# Refining a minibinder against a Crp/Fnr family regulator

The target was a Crp/Fnr family transcriptional regulator from Bacteroidota, possibly a single domain of the full protein. Its binding site was a largely hydrophobic helical surface bordered by polar residues.

Target sequence: MTTQLLSKIKEIIELTENEESQISKYWKHKTIHKNEFLLRNGDVCKYDSYILEGSFKAFRLNPETGKEEIIFLAIEDWWASDLESFSNQTASYFNIEALENSKVLQISKISFDLMLDEIPKMEKFFRIILQNYLSTIQKRLLSYNSTNSEQRYLDFVKKYSKLNERMPQYLIASFLGITPEFLSALKKKVIKS

Starting minibinder, 86 residues: SEEEEDREIRRLVRKVKESPNPKESIYRSLEKLYSEFGNPLVFVRFVNALLENLSSASDWFFAVSVFLRFLDEALGDDGFVFFRPF

Backbone model:
Amino acid sequence: MTTQLLSKIKEIIELTENEESQISKYWKHKTIHKNEFLLRNGDVCKYDSYILEGSFKAFRLNPETGKEEIIFLAIEDWWASDLESFSNQTASYFNIEALENSKVLQISKISFDLMLDEIPKMEKFFRIILQNYLSTIQKRLLSYNSTNSEQRYLDFVKKYSKLNERMPQYLIASFLGITPEFLSALKKKVIKS
Amino acid sequence: SEEEEDREIRRLVRKVKESPNPKESIYRSLEKLYSEFGNPLVFVRFVNALLENLSSASDWFFAVSVFLRFLDEALGDDGFVFFRPF
């Protein structure tokens, strides 16, 4: 039932069979249909969601233009939530929408706290996951000032080939901070060289 | 300087650990680091130091969430590209 998530956890910490069983009872499967919202702006993010299948966009609407501003994109084995809203149980400032029919494992904030009380070693798992996320942000901050758009596109295709293959071009452009027209020009330039 | 940054980071981590309101203390620490140094990498170092010095996942999730919110709010248009996914 939770085998995919348990496999990821066991890459970082050791679990007994009893601990695996206890962890599994806190998570529930949920199907999210294409274009359905996992989280809406203004709602409290009651669940942290681990992606088993499918993909999501997190975005907010620009209040002046009404356009979607992408916060993150996520695929299988990644997480989808508003961490501030989940942690504090306060209203979220962005939306999370399924880009395709998706399946997730969800844990409520209440169950999350109970799981960590019962199985304290799970705190190490989440600490390592968060540290890996911070390392990714650090690499982005370092590269932003030292690379041009062409190099950022090449790095994206190399590192995130799976995401690149699955996402509409307008979302990739938004991810890279460029226009879809400029992304198209970059793709043509890279193919010719 | 990096030495000044590290000294301030250590001071702010102690302040958060001693605070009766760690959530507000973290946000104020980020504001101070931004105003003093303006180097966004100092935020990552501060949050990593918090993760190493705080004992609960709830505190860690909050620290990371405050950091992400701060990057979005404080860096505005300049920061938008940093927050765009991966």

Initially, the binder's third helix lay along target L130, L134, Q138 and L141. Its fourth helix covered target L83, Y133 and I137, with R69 forming a salt bridge to target E84, and led into a C-terminal loop. All structures were computed, and each outcome came from comparing predicted interfaces rather than from measurement.

Each variant was made from, and compared with, the best design so far, called the working design. Residues belong to the binder unless marked as the target's.

## 1. F62M, F67L and L71R

In the computational screen, F62M, F67L and L71R together were predicted to weaken binding greatly. In helix 4, F62 had rested against target N88, F67 had covered target L134 and I137, and L71 had grazed the latter. The variant could not be placed reliably, so its contacts were unknown. Shrinking one side chain and adding a charge beside this hydrophobic patch may both have hurt.

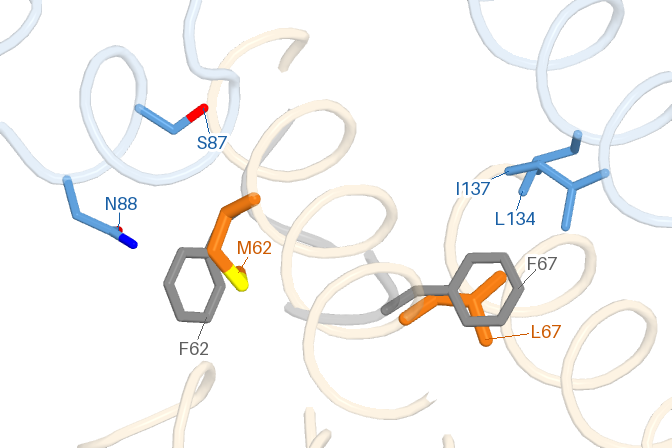
F62M and F67L are shown near target N88, L134 and I137, with old side chains gray, new ones orange and target residues blue. Each close-up shows one of several predicted models, with close polar atoms joined by dashes; the text counts only contacts that most of the models share.

## 2. F86T

Given F86T, the binder was expected to bind about as well as before. The terminal phenylalanine had leaned on target Y133, whereas threonine found no lasting partner. That aromatic contact apparently contributed little in this pose, and F86 was retained.

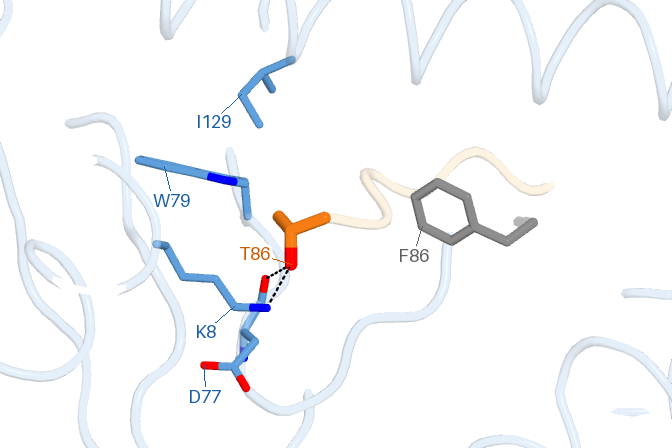
F86T is shown near target K8, W79 and I129, with the old binder overlaid on the new pose.

## 3. F62M, F67R and R84W

Where F62M, F67R and R84W were made, predicted affinity fell steeply. R84, in the loop, had only brushed target I71, and no dependable pose emerged to show the new contacts. Replacing the F67 ring with a charge beside target L134 and I137 was a plausible cause, although this variant also shared F62M with the first.

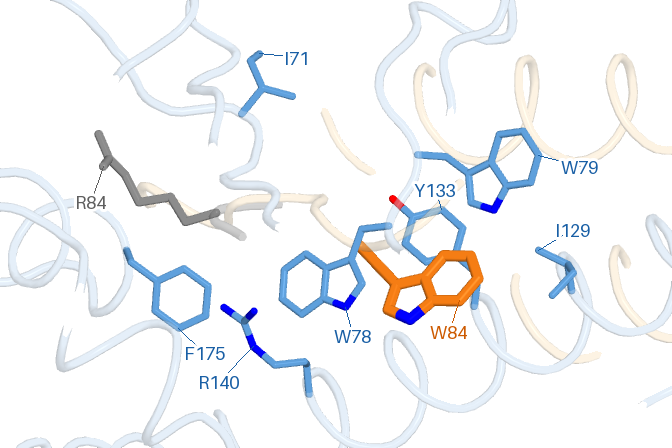
R84W is shown near target I71, W78 and W79, with the variant overlaid on the earlier pose.

## 4. L71F

L71F was predicted to leave binding essentially unchanged. This helix 4 position traded a glancing contact with target I137 for one with target L141. The larger ring seemed to find no pocket to fill and was not adopted.

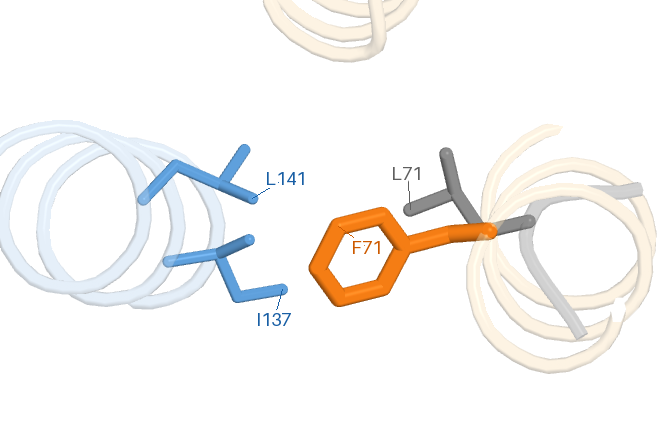
L71F is shown beside target I137 and L141.

## 5. K23S, V47I and F61N

With K23S, V47I and F61N, the binder was expected to bind much as before. In helix 2, position 23 switched its hydrogen bond from target N88 to target E84, while position 47 in helix 3 stayed against target L134. F61 had nestled among target L83, F86, F112, F126 and L130, of which asparagine kept only the first. New contacts from A57, W60 and F62 may have offset this loss. The starting sequence remained the working design.

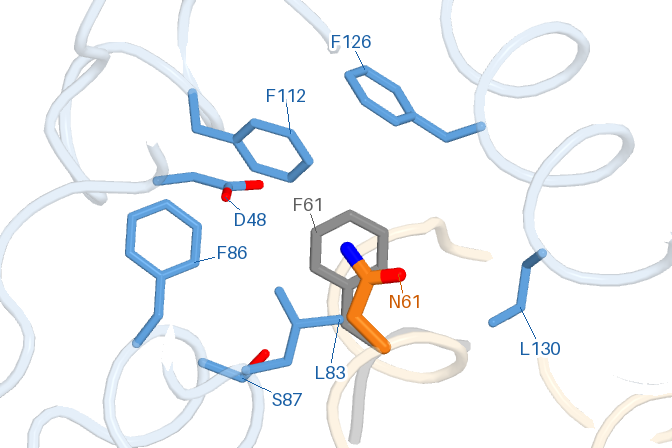
F61N is shown among target L83, F86, F112, F126 and L130.

## 6. D77N, F83G and P85N

With D77N, F83G and P85N in place, computed affinity climbed. None of these loop positions had held a stable contact before. Now N77 skimmed target I70 and I71, G83 made a backbone-to-backbone hydrogen bond with target L73, and N85 met target W78 and hydrogen-bonded to target T136. The unchanged F82 also settled against target Y160 and F175.

Glycine allows unusual backbone angles, and removing proline lifts a constraint, so the loop may have become freer to fit the surface. All three substitutions entered the working design.

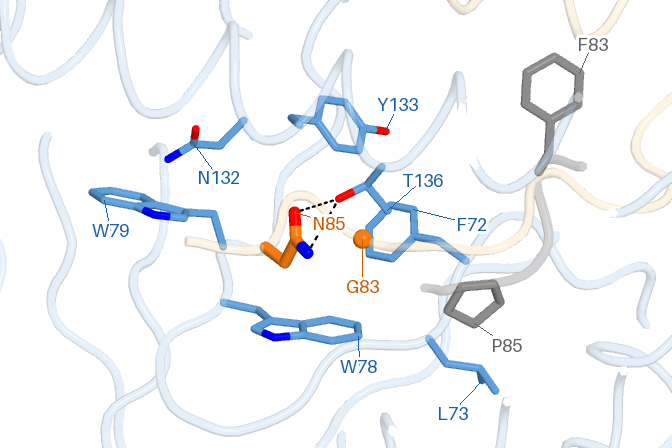
F83G and P85N are shown near target L73, W78 and T136, with the old binder overlaid on the new pose.

## 7. D72R, D78L and F86M

The screen predicted that D72R, D78L and F86M would strengthen binding. Position 72 in helix 4 exchanged a salt bridge with target R60 for packing against target I71, while position 78 stayed at the fringe of target Y144. F86 had by now lodged against target K8, F125 and I129. Methionine kept these, reached target Y50 and W79, and made a backbone hydrogen bond to target N132. Its flexible chain may have fitted this aromatic pocket better, but its effect was not isolated. All three were carried forward.

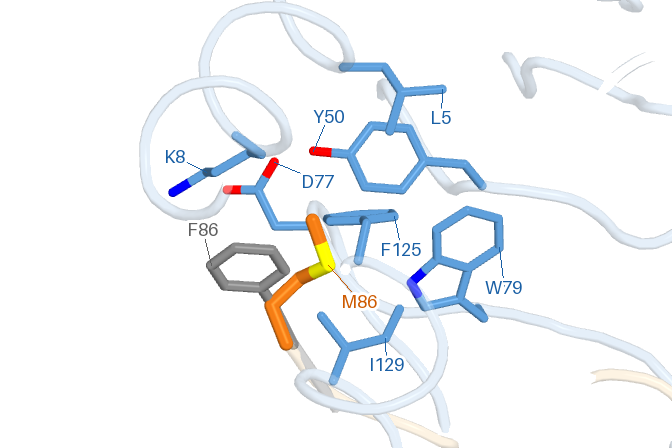
F86M is shown among target K8, Y50, W79, F125 and I129.

## 8. E52Q, L68I and G83V

Given E52Q, L68I and G83V, the binder was expected to bind less well. The two helical positions kept their partners, target Q131 and Y133 respectively. V83 gained packing against target W78, Y160 and F175 but lost the backbone bond to target L73. This suggested that backbone pairing mattered more here than added bulk, and the set was discarded.

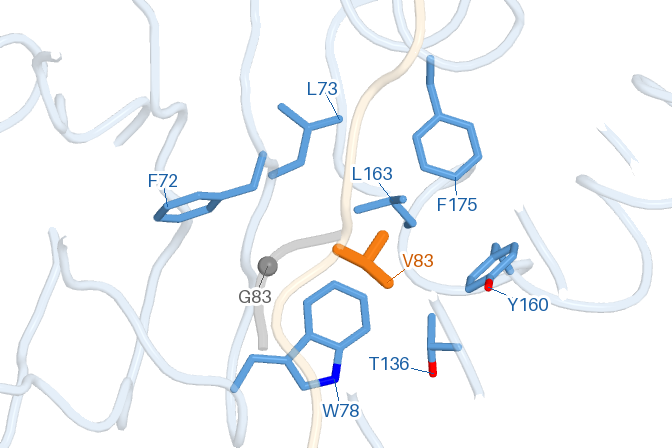
G83V is shown near target L73, W78, Y160 and F175.

## 9. E52T

Where E52T was made, modelled affinity was preserved. Both glutamate and threonine made only marginal contact with target Q131, so charge and length appeared unimportant at this edge of helix 3. E52 stayed.

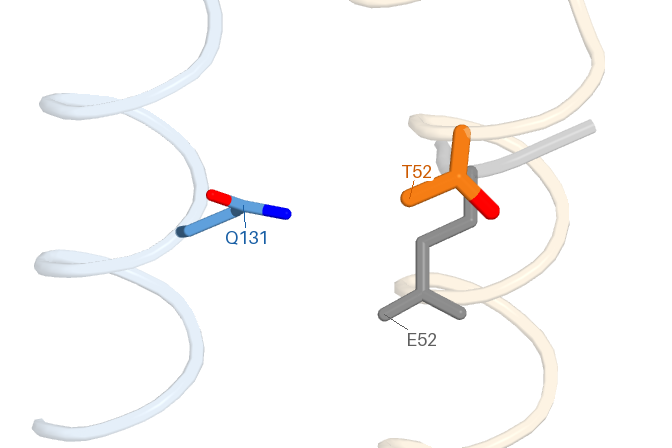
E52T is shown beside target Q131.

## 10. L51Y, F67Y and F82H

Together, L51Y, F67Y and F82H were predicted to weaken binding severely. L51 in helix 3 had sat against target L130 and L134, whereas tyrosine held no consistent contact. Y67 kept target L134 but lost target I137. H82 retained the old ring's partners and added a hydrogen bond to target Y160. The losses thus pointed toward the tyrosines, perhaps too large or polar for this aliphatic surface, though H82 could not be cleared.

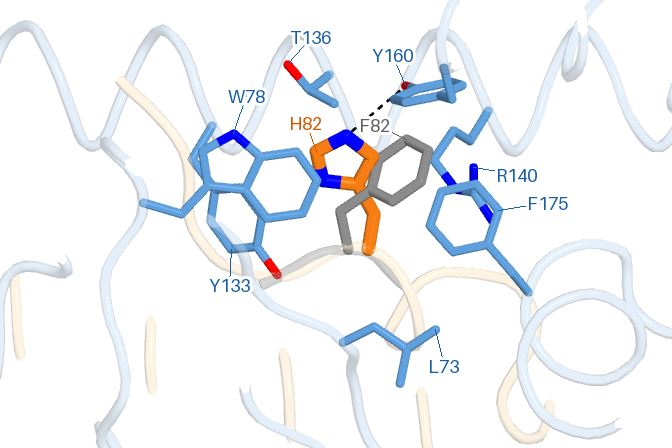
F82H is shown among target W78, T136, R140, Y160 and F175.

## 11. L51A, F80Y and V81F

With L51A, F80Y and V81F, the binder was expected to bind far worse. Alanine lost the leucine's hold on target L130 and L134, probably because it was too short. In the loop, light contacts gave way to firmer ones, Y80 with target I71 and F81 with target F175. These either failed to compensate or carried costs of their own.

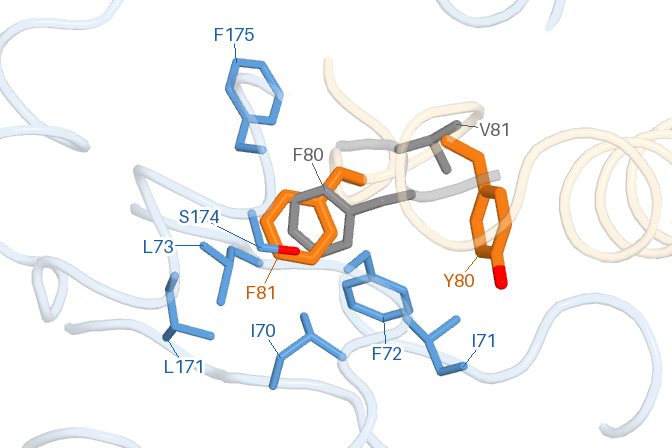
V81F and F80Y are shown near target I71, F72, L73 and F175.

## 12. W60Y

After W60Y, predicted affinity held steady. Tryptophan in helix 4 had lain along target E123 and R127, while tyrosine lay against target R127 and L130. Either aromatic ring seemed able to cover the arginine's long side chain, and the working design kept W60.

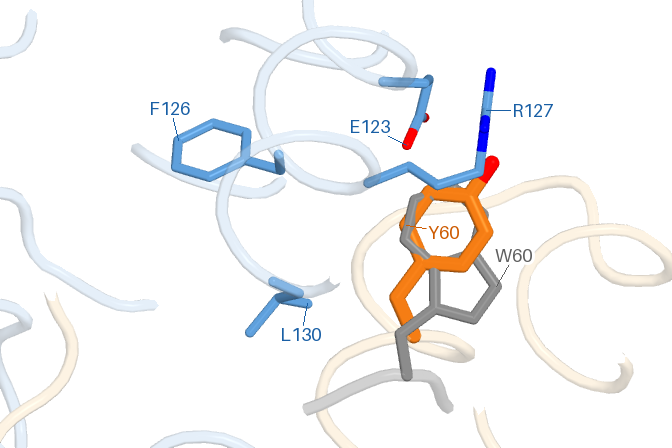
W60Y is shown near target E123, F126, R127 and L130.

## 13. A57L, F67I and V81L

In the screen, A57L, F67I and V81L were predicted to weaken binding sharply. In helix 4, L57 kept target F112 and added target L116, E123 and F126, while L81 retained the valine's faint contacts. I67, however, lost target L134 and I137. Another large decline had accompanied the removal of F67, which implicated its ring without isolating it.

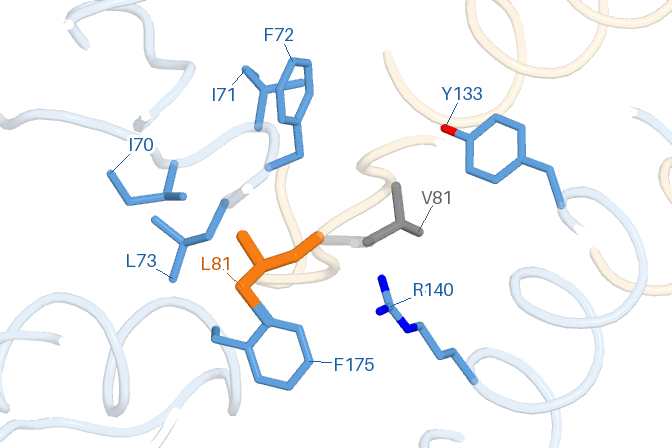
V81L is shown near target I71, F72, L73, R140 and F175.

## 14. L78S

Given L78S, the binder was expected to bind better. Leucine had only skirted target Y144, and serine lay just as loosely by target Y144 and G177. Elsewhere, L51 gained contact with target Q131 and L71 with target L141, while R69 left target Y93. The local contacts did not explain the gain, though a small polar residue may suit a loop position that buries little surface. S78 joined the working design.

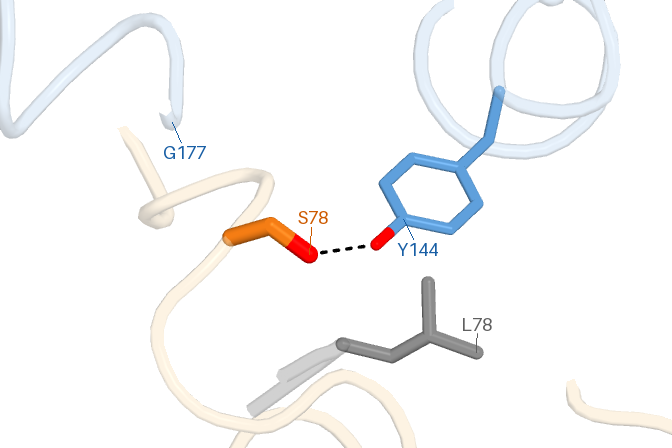
L78S is shown near target Y144 and G177, with the old binder overlaid on the new pose.

## 15. N85S

Where N85S was made, computed affinity stayed about level. Serine rested against target W78 as asparagine had, suggesting that either small polar side chain could serve. N85 was kept.

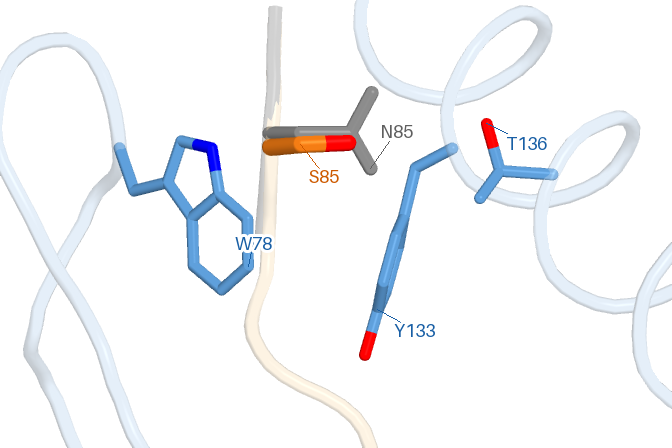
N85S is shown near target W78, Y133 and T136.

## 16. L75M, S78V and N85G

L75M, S78V and N85G were jointly predicted to weaken binding. L75 in helix 4 had covered target L141 and Y144, but methionine merely grazed the former. V78 pressed against target Y144, G85 lost target W78, and the neighbouring M86 lost its backbone bond to target N132. Looser packing, a more mobile terminus or renewed hydrophobicity at position 78 could each have contributed.

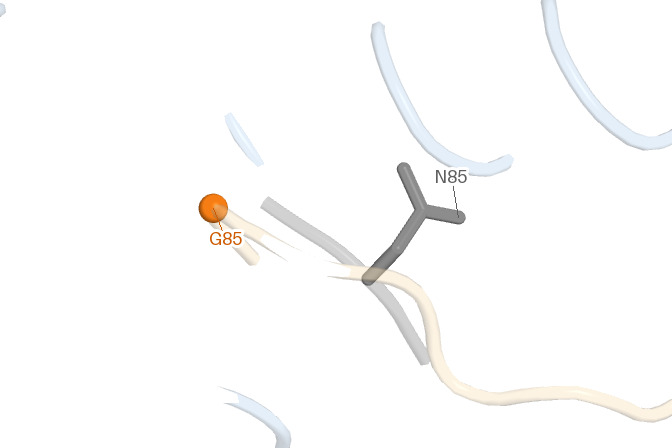
N85G is shown with the old binder overlaid on the new pose and no target residue near enough to draw.

## 17. P40A

With P40A, the binder was expected to bind worse. Alanine in helix 3 actually made fuller contact with target L141 than proline had, and F80 replaced L71 against that same leucine. The contacts offered no clear explanation, although proline's rigidity may have helped position the helix. P40 was retained.

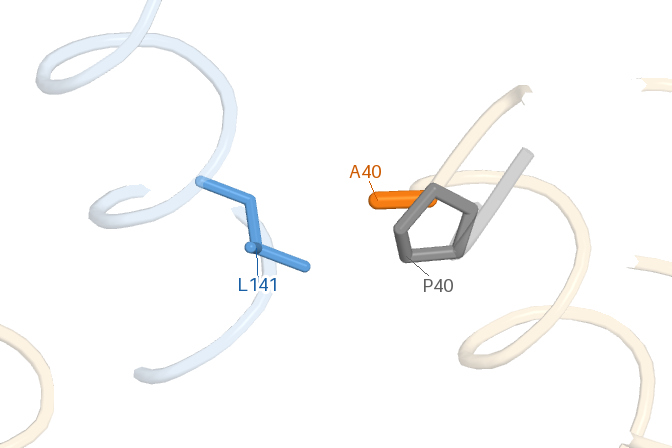
P40A is shown beside target L141.

## 18. V47A, F82V and M86F

Where V47A, F82V and M86F were made, predicted affinity dropped. A47 still met target L134, and V82 still met target W78, Y160 and F175 while adding contacts with target R140 and Y133, but both smaller side chains probably buried less surface. F86 kept the methionine's neighbours and added target D77, yet lost the backbone bond to target N132. The cost could not be assigned to any one substitution, and none was kept.

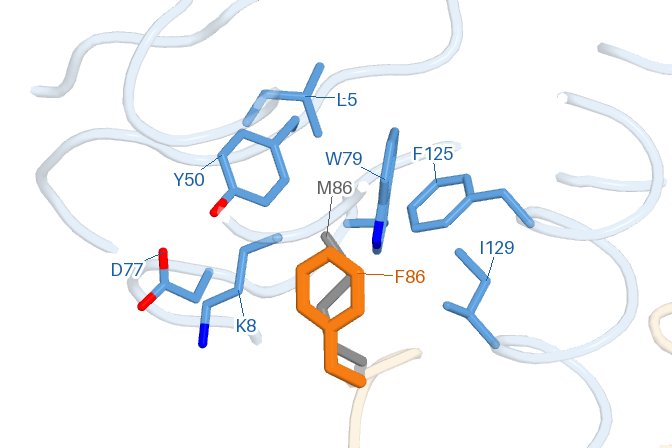
M86F is shown among target K8, Y50, D77, W79, F125 and I129.

## The final design and the target's preferences

The best design overall was variant 14, which differed from the start by D72R, D77N, D78S, F83G, P85N and F86M. It was predicted to bind far better than the starting binder, and its interface was modelled with confidence.

Final sequence: SEEEEDREIRRLVRKVKESPNPKESIYRSLEKLYSEFGNPLVFVRFVNALLENLSSASDWFFAVSVFLRFLREALGNSGFVFGRNM

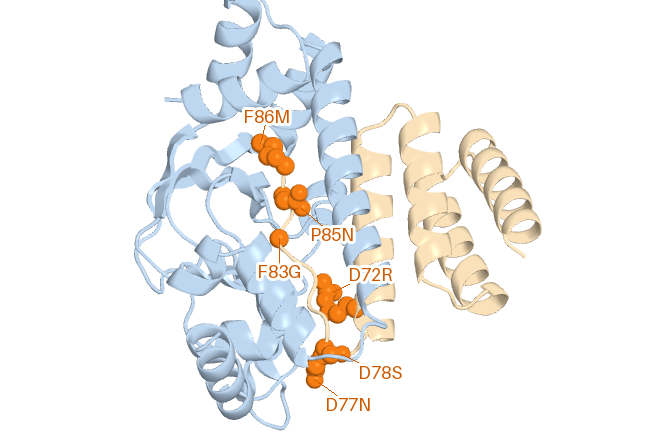
The final complex is shown with the target pale blue, the binder pale orange and side chains that differ from the start as orange spheres.

The predictions favored a hydrophobic helical face against target L130, L134, I137 and L141, with leucine at 51 and phenylalanine at 67. Every variant that replaced either fared far worse, although each carried other changes. P40 was preferred to alanine, and L75 appeared worth keeping. Position 52 tolerated threonine, 60 tyrosine and 71 phenylalanine.

Every predicted gain involved the C-terminal loop. The favored arrangement placed F82 against target W78, Y160 and F175, paired the backbones of G83 and R84 with target L73 and W79, and joined R84 to target D48 by a salt bridge. It had small polar residues at 78 and 85, and methionine at 86 among target Y50, W79, F125 and I129. On the evidence of combined substitutions, the predictions argued against charge or altered size at 67, altered size at 51, and a branched side chain at 83 that gained packing at the expense of a backbone hydrogen bond.